Interviewer: The target is the DUF6894 domain-containing protein from Sphingomonas, and the binder is a nanobody.
Target sequence: MPRFYLHVFNDASVLDTEGSELPDLEAAARDAVQGIRELIAEEVVAGRPISRQHRIEIQDEDGAHLRTVFFGDVLRLRD
Starting binder sequence: QVQLQESGGGLVQPGGSLRLSCAASGTDSDLNYSGWYRQAPGKERELVASIGSFDYTEYAESVEGRFTISRDNVKNTLYLQMNSLKPEDTAMYYCRDEIDDSWGQGTQVTVSS

Predicted complex (target, then binder):
């Protein structure tokens, strides 16, 4: 299975040095969405603000950029 | 449940243009992070274009400069403007809600002289 690297760019910027073996990019994107959900929940519990511009960037083994998923993509708010 | 319906496909000559539409319905659909995919016979399905927050767009290298993704949040509709079409663009085109992992049934685009 290919290996994908899901780097978190928030205030601290956390690089994924181990990566994950996943069947395809779409599986990696789903993991990115779920990871963002968990990070947002942590910030809400802590009473900290959410930045829509924080993101996960997905790269392959060669460091090529494959996908960007913003926190703002995942966050859902209704009036 | 998100329901997605593509339209606008057809037969076109090389160099021609088509505009695909994807109407989203259902209680949870907002097309905030969505995209167009295509699958040619015998090939794997591939991302063509995506649009997300801040109108951030990403395109497959093979279509960049020729295709434009956009959306209309009032109509809850995703669009793909396809210009300078080539025979290699022939495929079934699908829209996808990336957050809900929902797919439409597809619309056929055929580029042939």
């Amino acid at each position: 299975m290919p290996r994908f690297y899901l780097h978190v760019f928030n205030d601290a910027s956390v690089l994924d040095t181990e990566g994950s073996e996943l069947p395809d990019l779409e599986a990696a994107a789903r993991d990115a969405v779920q990871g963002i959900r968990e990070l947002i929940a942590e910030e809400v519990v802590a009473g900290r603000p959410i930045s829509r511009q924080h993101r996960i960037e997905i790269q392959d083994e060669d460091g090529a950029h494959l996908r960007t998923v913003f926190f703002g993509d995942v966050l859902r708010l209704r009036d | 449940q998100v329901q997605l319906q593509e339209s606008g496909g057809g037969l076109v000559q090389p160099g021609g243009s088509l505009r695909l539409s994807c109407a989203a319905s259902g209680t949870d659909s907002d097309l905030n992070y969505s995209g167009w995919y295509r699958q040619a016979p015998g090939k794997e399905r591939e991302l063509v274009a995506s649009i997300g927050s801040f109108d951030y767009t990403e395109y497959a290298e093979s279509v960049e400069g020729r295709f434009t993704i956009s959306r209309d949040n009032v109509k809850n509709t995703l669009y793909l403007q396809m210009n300078s079409l080539k025979p290699e663009d022939t495929a079934m085109y699908y829209c996808r809600d990336e957050i809900d992992d929902s797919w439409g049934q597809g619309t056929q685009v055929t580029v042939s002289s």
Nothing here is measured: the structures are modelled, and each reported effect rests on how a structure prediction model scores the interface.
The first step makes three mutations in the starting binder, N32I + F54H + D101E, one in each CDR. Summarise the binding consequence for the target.

Designer: Reduced binding, by prediction, so the starting binder remains the incumbent. Counting along the chain, Asn32 is in CDR1, Phe54 in CDR2 and Asp101 in CDR3. The model has no trustworthy placement for the binder before or after the change, so there are no contacts to explain the drop, and the three mutations can't be told apart.

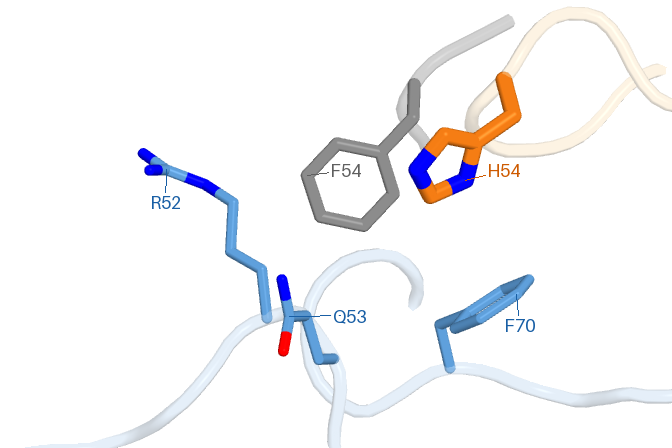
Close-up of F54H, with the old side chain gray, the new one orange and target residues Arg52, Gln53 and Phe70 blue. Throughout, dashed lines are the polar contacts of just the one model drawn; some don't hold up in repeat predictions, and the text doesn't count them.

Interviewer: Next, Y56E + R96Y + I99K on the same binder. How is the thermodynamic favourability of binding affected?

Designer: It goes down, according to the model, and the incumbent stays. Tyr56 is in CDR2, and Arg96 and Ile99 are in CDR3. The aromatic Tyr56 becomes an acid, Arg96 loses its charge and the greasy Ile99 gains one. Again neither version has a reliable pose, so the contacts can't say which swap hurts.

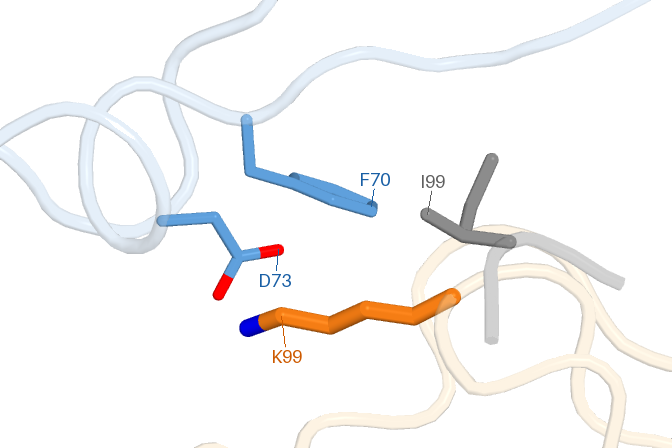
Close-up of I99K, with the old binder laid onto the new pose and target residues Phe70 and Asp73 shown.

Interviewer: Now Y33F + F54D, in CDR1 and CDR2. Should that be considered a gain-of-binding variant?

Designer: Yes, it is predicted to gain binding, and it becomes the incumbent. A usable pose now appears. Phe33 rests against the target's Val33, Arg67, Val69 and Asp73, while Asp54 forms a salt bridge with Arg52 and a hydrogen bond to Gln53. A likely reason is that Asp54 brings a negative charge to a positive arginine, but the pair is not separated, so neither mutation earns the credit alone.

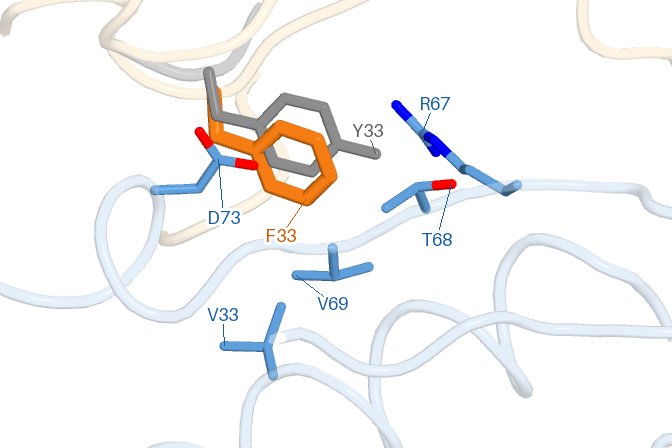
Close-up of Y33F, with target residues Val33, Arg67, Thr68, Val69 and Asp73.

Interviewer: On that incumbent, D28F + F33Y + Y56F. Does it favour or disfavour binding to the target?

Designer: It disfavours binding, with a large predicted loss, and is not kept. In the incumbent, Asp28 in CDR1 pairs its charge with the target's Arg78, Phe33 has the contacts just described, and Tyr56 leans on Phe70. Afterwards the pose is no longer dependable. Phenylalanine cannot form a salt bridge, which may be part of the cost.

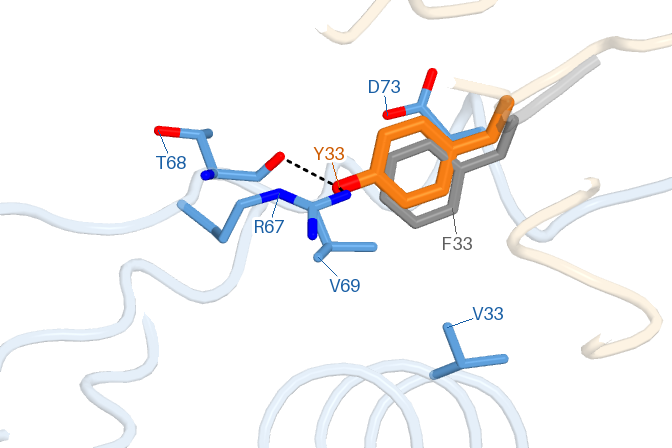
Close-up of F33Y, made together with D28F and Y56F, with target residues Val33, Arg67, Thr68, Val69 and Asp73.

Interviewer: Leave Tyr56 alone, then, and make only D28F + F33Y on the incumbent. Does binding to the target drop?

Designer: Yes, it drops, and the predicted loss is again large. The incumbent stands. The same CDR1 contacts, Asp28 with Arg78 and Phe33 with its four neighbours, can no longer be placed with confidence. So Y56F isn't needed for a big loss; the two CDR1 mutations are enough together.

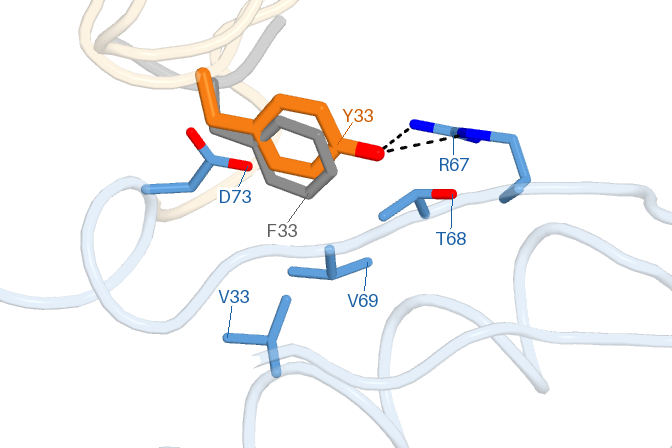
Close-up of F33Y, made together with D28F, with target residues Val33, Arg67, Thr68, Val69 and Asp73.

Interviewer: And if Asp28 stays while F33Y + Y56F go in, what happens to binding?

Designer: Binding decreases in the prediction, plainly but less severely, and the incumbent holds. Phe33 and Tyr56 both lose their dependable placement. Set beside the triple mutant, which differs only by D28F, this suggests that D28F adds harm of its own in this background, consistent with losing the charge pair with Arg78.

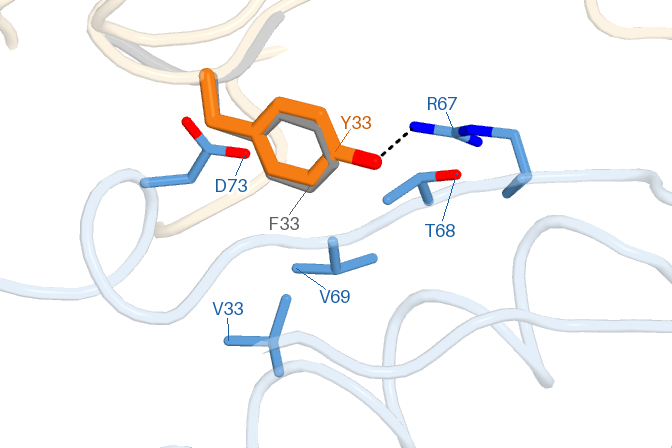
Close-up of F33Y, made together with Y56F, with target residues Val33, Arg67, Thr68, Val69 and Asp73.

Interviewer: Turning mostly to CDR3: G52H + R96E + E98Y. Summarise the binding consequence for the target.

Designer: Reduced binding is predicted, and the incumbent stays. Gly52, in CDR2, only grazes the target's Asp73. Arg96 lies against Glu26 and hydrogen-bonds to its backbone, though it also sits near the like-charged Arg30 and Arg67. Glu98 makes a salt bridge with Arg67. None of this survives as a reliable pose. A plausible reason is charge: Glu96 would face the acidic Glu26, and Tyr98 has no charge to offer Arg67.

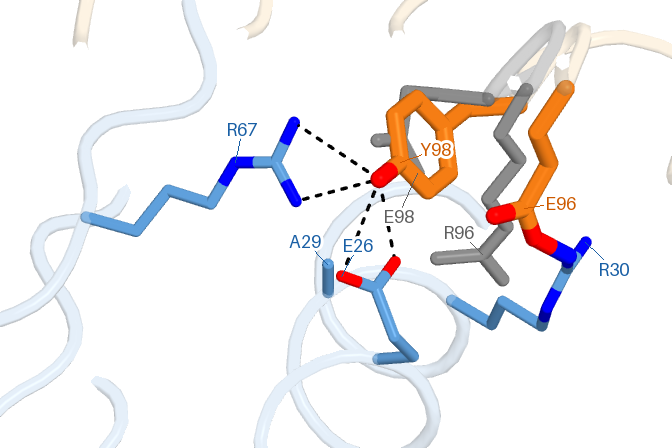
Close-up of E98Y and R96E, with target residues Glu26, Ala29, Arg30 and Arg67.

Interviewer: D28Q + S34Y + S50W on the incumbent. How is the thermodynamic favourability of binding affected?

Designer: It goes down sharply in the prediction, so the incumbent stays. Asp28 holds Arg78 by charge, whereas Ser34 in CDR1 and Ser50 in CDR2 each have only slight contact with Arg67. The new pose can't be relied on. Glutamine is polar but neutral, so it can't replace the salt bridge; the two much bulkier aromatics may hurt as well, and the step doesn't separate them.

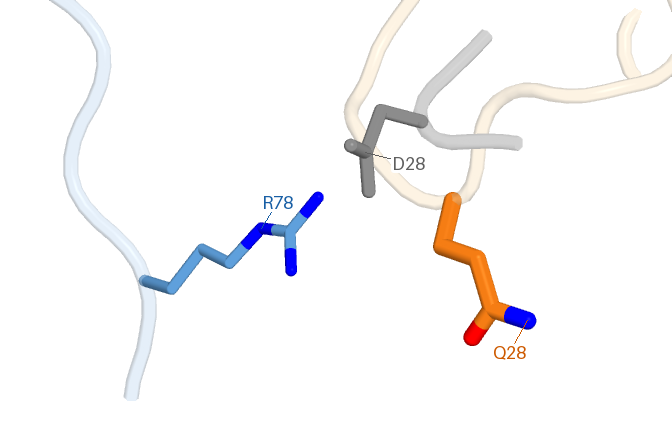
Close-up of D28Q, with the variant laid onto the earlier design's pose and target residue Arg78 shown.

Interviewer: F33H + E58S. Should this be considered a gain-of-binding variant?

Designer: No, it is predicted to lose binding, and the incumbent remains. Phe33 gives up its packing on Val33, Arg67, Val69 and Asp73. Glu58, in CDR2, hydrogen-bonds to His65 and Thr68, including the backbone of Thr68, and lies along Arg67. With the mutations, no contact is placed reliably. Serine is shorter and uncharged, so it probably can't cover what Glu58 does, though F33H may share the blame.

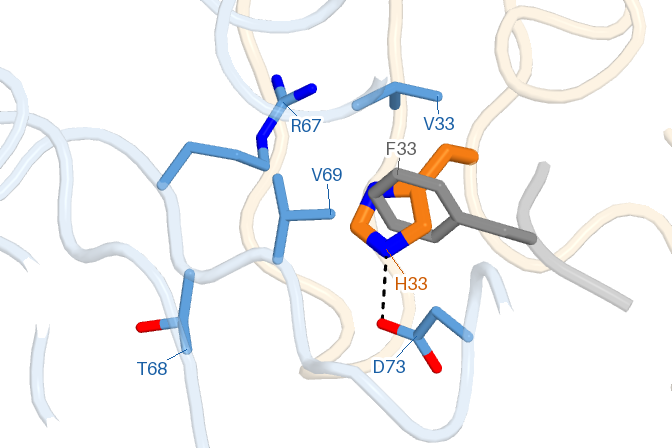
Close-up of F33H, with target residues Val33, Arg67, Thr68, Val69 and Asp73.

Interviewer: D30S + F33Y + E98I. Does it favour or disfavour binding to the target?

Designer: It does neither: predicted binding is about the same, and the incumbent is kept. Asp30, in CDR1, has only slight contact with Arg76, and Ser30 has none that lasts. Tyr33 keeps Val69 and Asp73 but loses Val33 and Arg67. Ile98 loses Glu98's salt bridge with Arg67. Meanwhile Arg96 gains a salt bridge with Glu26, which may offset some of those losses.

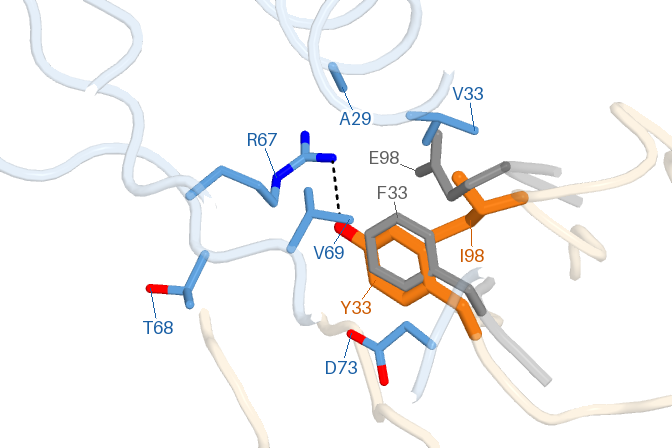
Close-up of F33Y and E98I, with target residues Ala29, Val33, Arg67, Thr68, Val69 and Asp73.

Interviewer: Still on the same incumbent, D28F + D54F + E98M. Does binding to the target drop?

Designer: No, it climbs in the prediction, and this becomes the incumbent. Phe28 gives up the charge pair but still packs on Arg78, and its backbone hydrogen-bonds to Arg76. Phe54 trades Asp54's polar contacts for packing on Arg52, Gln53 and Phe70. Met98 still covers Arg67 without a charge. Elsewhere, Asp30 gains a salt bridge with Arg76. Aromatic contact with Phe70 probably helps, but the three mutations share the credit.

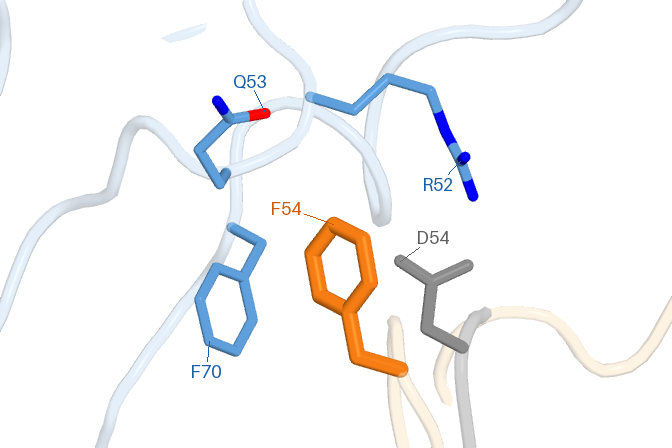
Close-up of D54F, with target residues Arg52, Gln53 and Phe70.

Interviewer: On the new incumbent, S29A + F33Y + Y56F. What happens to binding?

Designer: Binding increases, as predicted, and the incumbent changes again. Position 29, in CDR1, has no steady contact either way. Tyr33 packs on Val69 and Asp73 just as Phe33 does. Phe56 loses Tyr56's hydrogen bond to Thr68 but keeps its packing on Thr68 and Phe70, so that bond seems dispensable here. The contacts don't really explain the gain. F33Y + Y56F loses on the earlier background, so context matters.

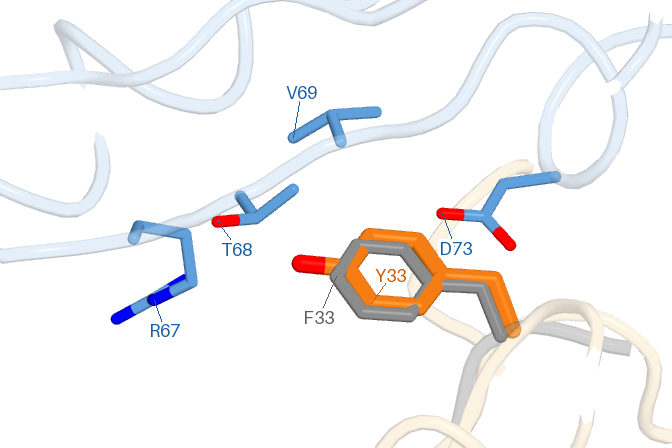
Close-up of F33Y, with target residues Arg67, Thr68, Val69 and Asp73.

Interviewer: D30S + F56Y. Summarise the binding consequence for the target.

Designer: Reduced binding, the model predicts, so the incumbent stays. Tyr56 regains the hydrogen bond to Thr68 and keeps its packing, but Ser30 loses Asp30's salt bridge with Arg76. Asn32 and Ser53 also lose hydrogen bonds to the backbone around Gly72 and Asp73. The missing charge at position 30 is a likely contributor, though the two mutations come together.

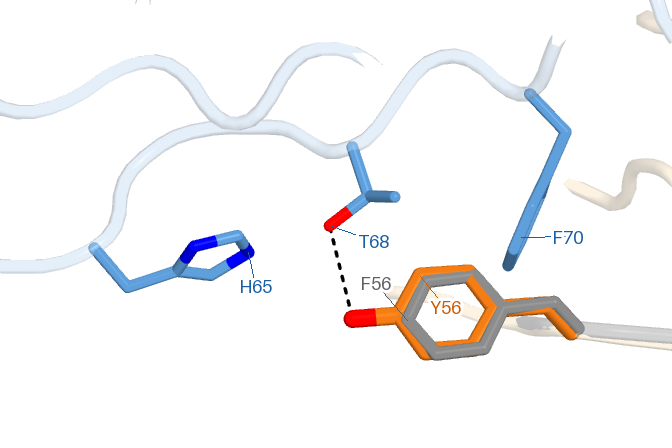
Close-up of F56Y, with target residues His65, Thr68 and Phe70.

Interviewer: S34V + D97Q + D101P, the last two in CDR3. How is the thermodynamic favourability of binding affected?

Designer: It goes up, in the model's estimate, and the incumbent is replaced. The contacts don't account for it. Position 34 has no steady contact before or after, Gln97 swaps Asp97's salt bridge with Arg76 for a glancing touch, and Pro101 loses a faint contact with Arg30. Arg96 also loses its salt bridge with Glu26. On contacts alone this looks like a loss, so the cause stays open.

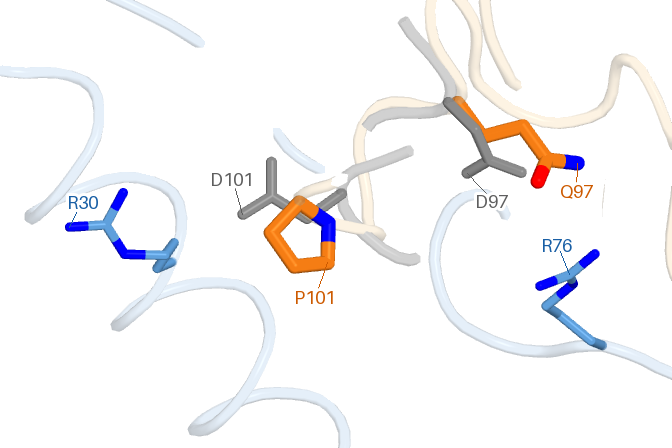
Close-up of D97Q and D101P, with target residues Arg30 and Arg76.

Interviewer: Y33W + G52I + I99F on that incumbent. Should it be considered a gain-of-binding variant?

Designer: No, it is predicted to lose binding heavily, and the incumbent stays. Tyr33 packs on Asp73, Gly52 lightly touches the same residue, and Ile99 packs on Val33 and Arg76. With the mutations, the pose can't be trusted. All three side chains get bigger, so crowding is a fair guess, but which one matters is unknown.

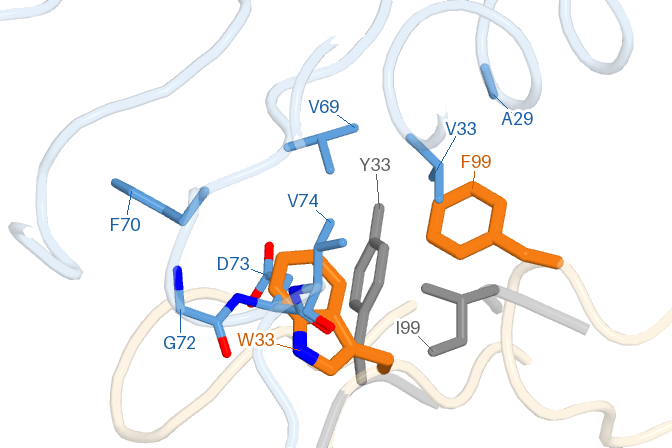
Close-up of Y33W and I99F, with the variant laid onto the earlier design's pose and target residues Ala29, Val33, Val69, Phe70, Gly72, Asp73 and Val74 shown.

Interviewer: T27V + F28I + Y33K, all in CDR1. Does it favour or disfavour binding to the target?

Designer: It disfavours binding, with another large predicted loss, and the incumbent is kept. Thr27 only brushes Arg78, Phe28 packs on Arg78 and bonds through its backbone to Arg76, and Tyr33 packs on Asp73. All of these become uncertain. Ile28 and Lys33 both lack an aromatic ring, which may matter; a positive charge near Asp73 evidently doesn't rescue the prediction.

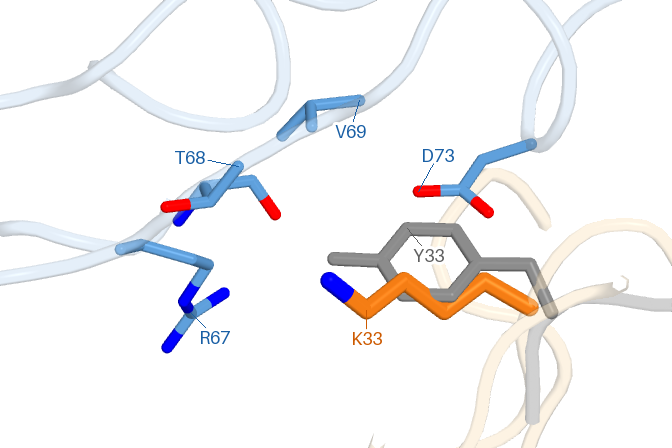
Close-up of Y33K, with the variant laid onto the earlier design's pose and target residues Arg67, Thr68, Val69 and Asp73 shown.

Interviewer: G52S + F56L + R96L. Does binding to the target drop?

Designer: Yes, it drops a long way in the prediction, and the incumbent stands. Ser52 now packs on Phe70, Leu56 still packs on Thr68 and Phe70, and Leu96 loses Arg96's faint contact with Glu26. Asp100 even gains a salt bridge with Arg37. But Phe28's backbone bond and Asp30's salt bridge, both to Arg76, disappear, as does Asn32's bond to the backbone of Gly72. Losing that hold on Arg76 may outweigh the gains.

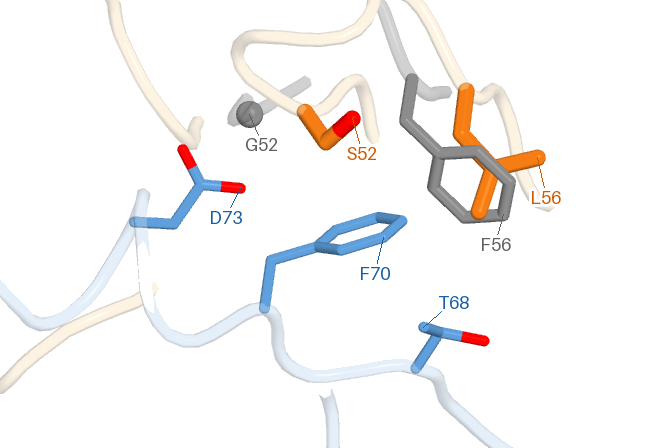
Close-up of F56L and G52S, with target residues Thr68, Phe70 and Asp73.

Interviewer: So which design finishes as the overall best?

Designer: The one from the S34V + D97Q + D101P step. It is predicted to bind far better than the starting binder, with a confidently modelled interface.
Final binder sequence: QVQLQESGGGLVQPGGSLRLSCAASGTFADLNYVGWYRQAPGKERELVASIGSFDFTEYAESVEGRFTISRDNVKNTLYLQMNSLKPEDTAMYYCRQMIDPSWGQGTQVTVSS

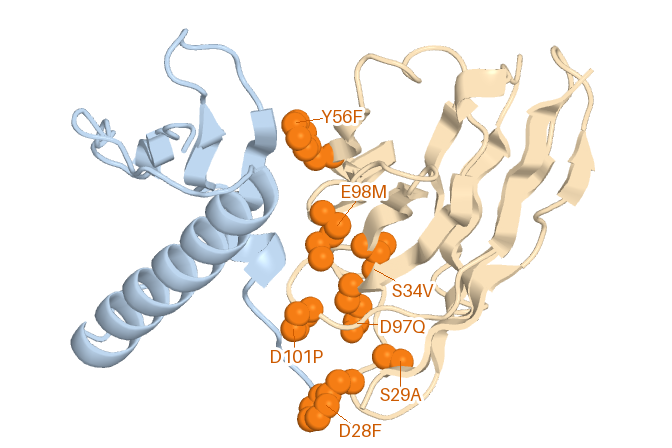
The whole final complex, target pale blue and binder pale orange, with side chains that differ from the start as orange spheres.

Interviewer: What does this target want from a binder?

Designer: The predictions favor three kinds of contact. First, aromatics in CDR2: Phe54 over Arg52, Gln53 and Phe70, and Phe56 over Thr68 and Phe70. Asp54 also works in an earlier background, and Leu56 appears only in a losing combination.

Second, a hold on the target's arginines. Asp30 and Asp100 pair with Arg76, while Phe28 packs on Arg78. Position 28 depends on context: Asp28 serves early on, and Phe28 pays off only alongside D54F + E98M. Removing Asp30 is neutral in one step and harmful in another, each time with other mutations.

Third, small polar groups near Gly72 and Asp73, where Asn32 and Ser53 hydrogen-bond to the backbone. Glu58 reaches His65 and the backbone of Thr68, and Ile99 gives a greasy contact with Val33 and Arg76.

At position 33, Tyr or Phe can serve, depending on the background; His, Trp and Lys appear only in losing steps. The predictions also advise against replacing Gly52, putting Lys or Phe at 99, or cutting Glu58 to serine. Those warnings all come from combined mutations, so they are cautions, not proven rules.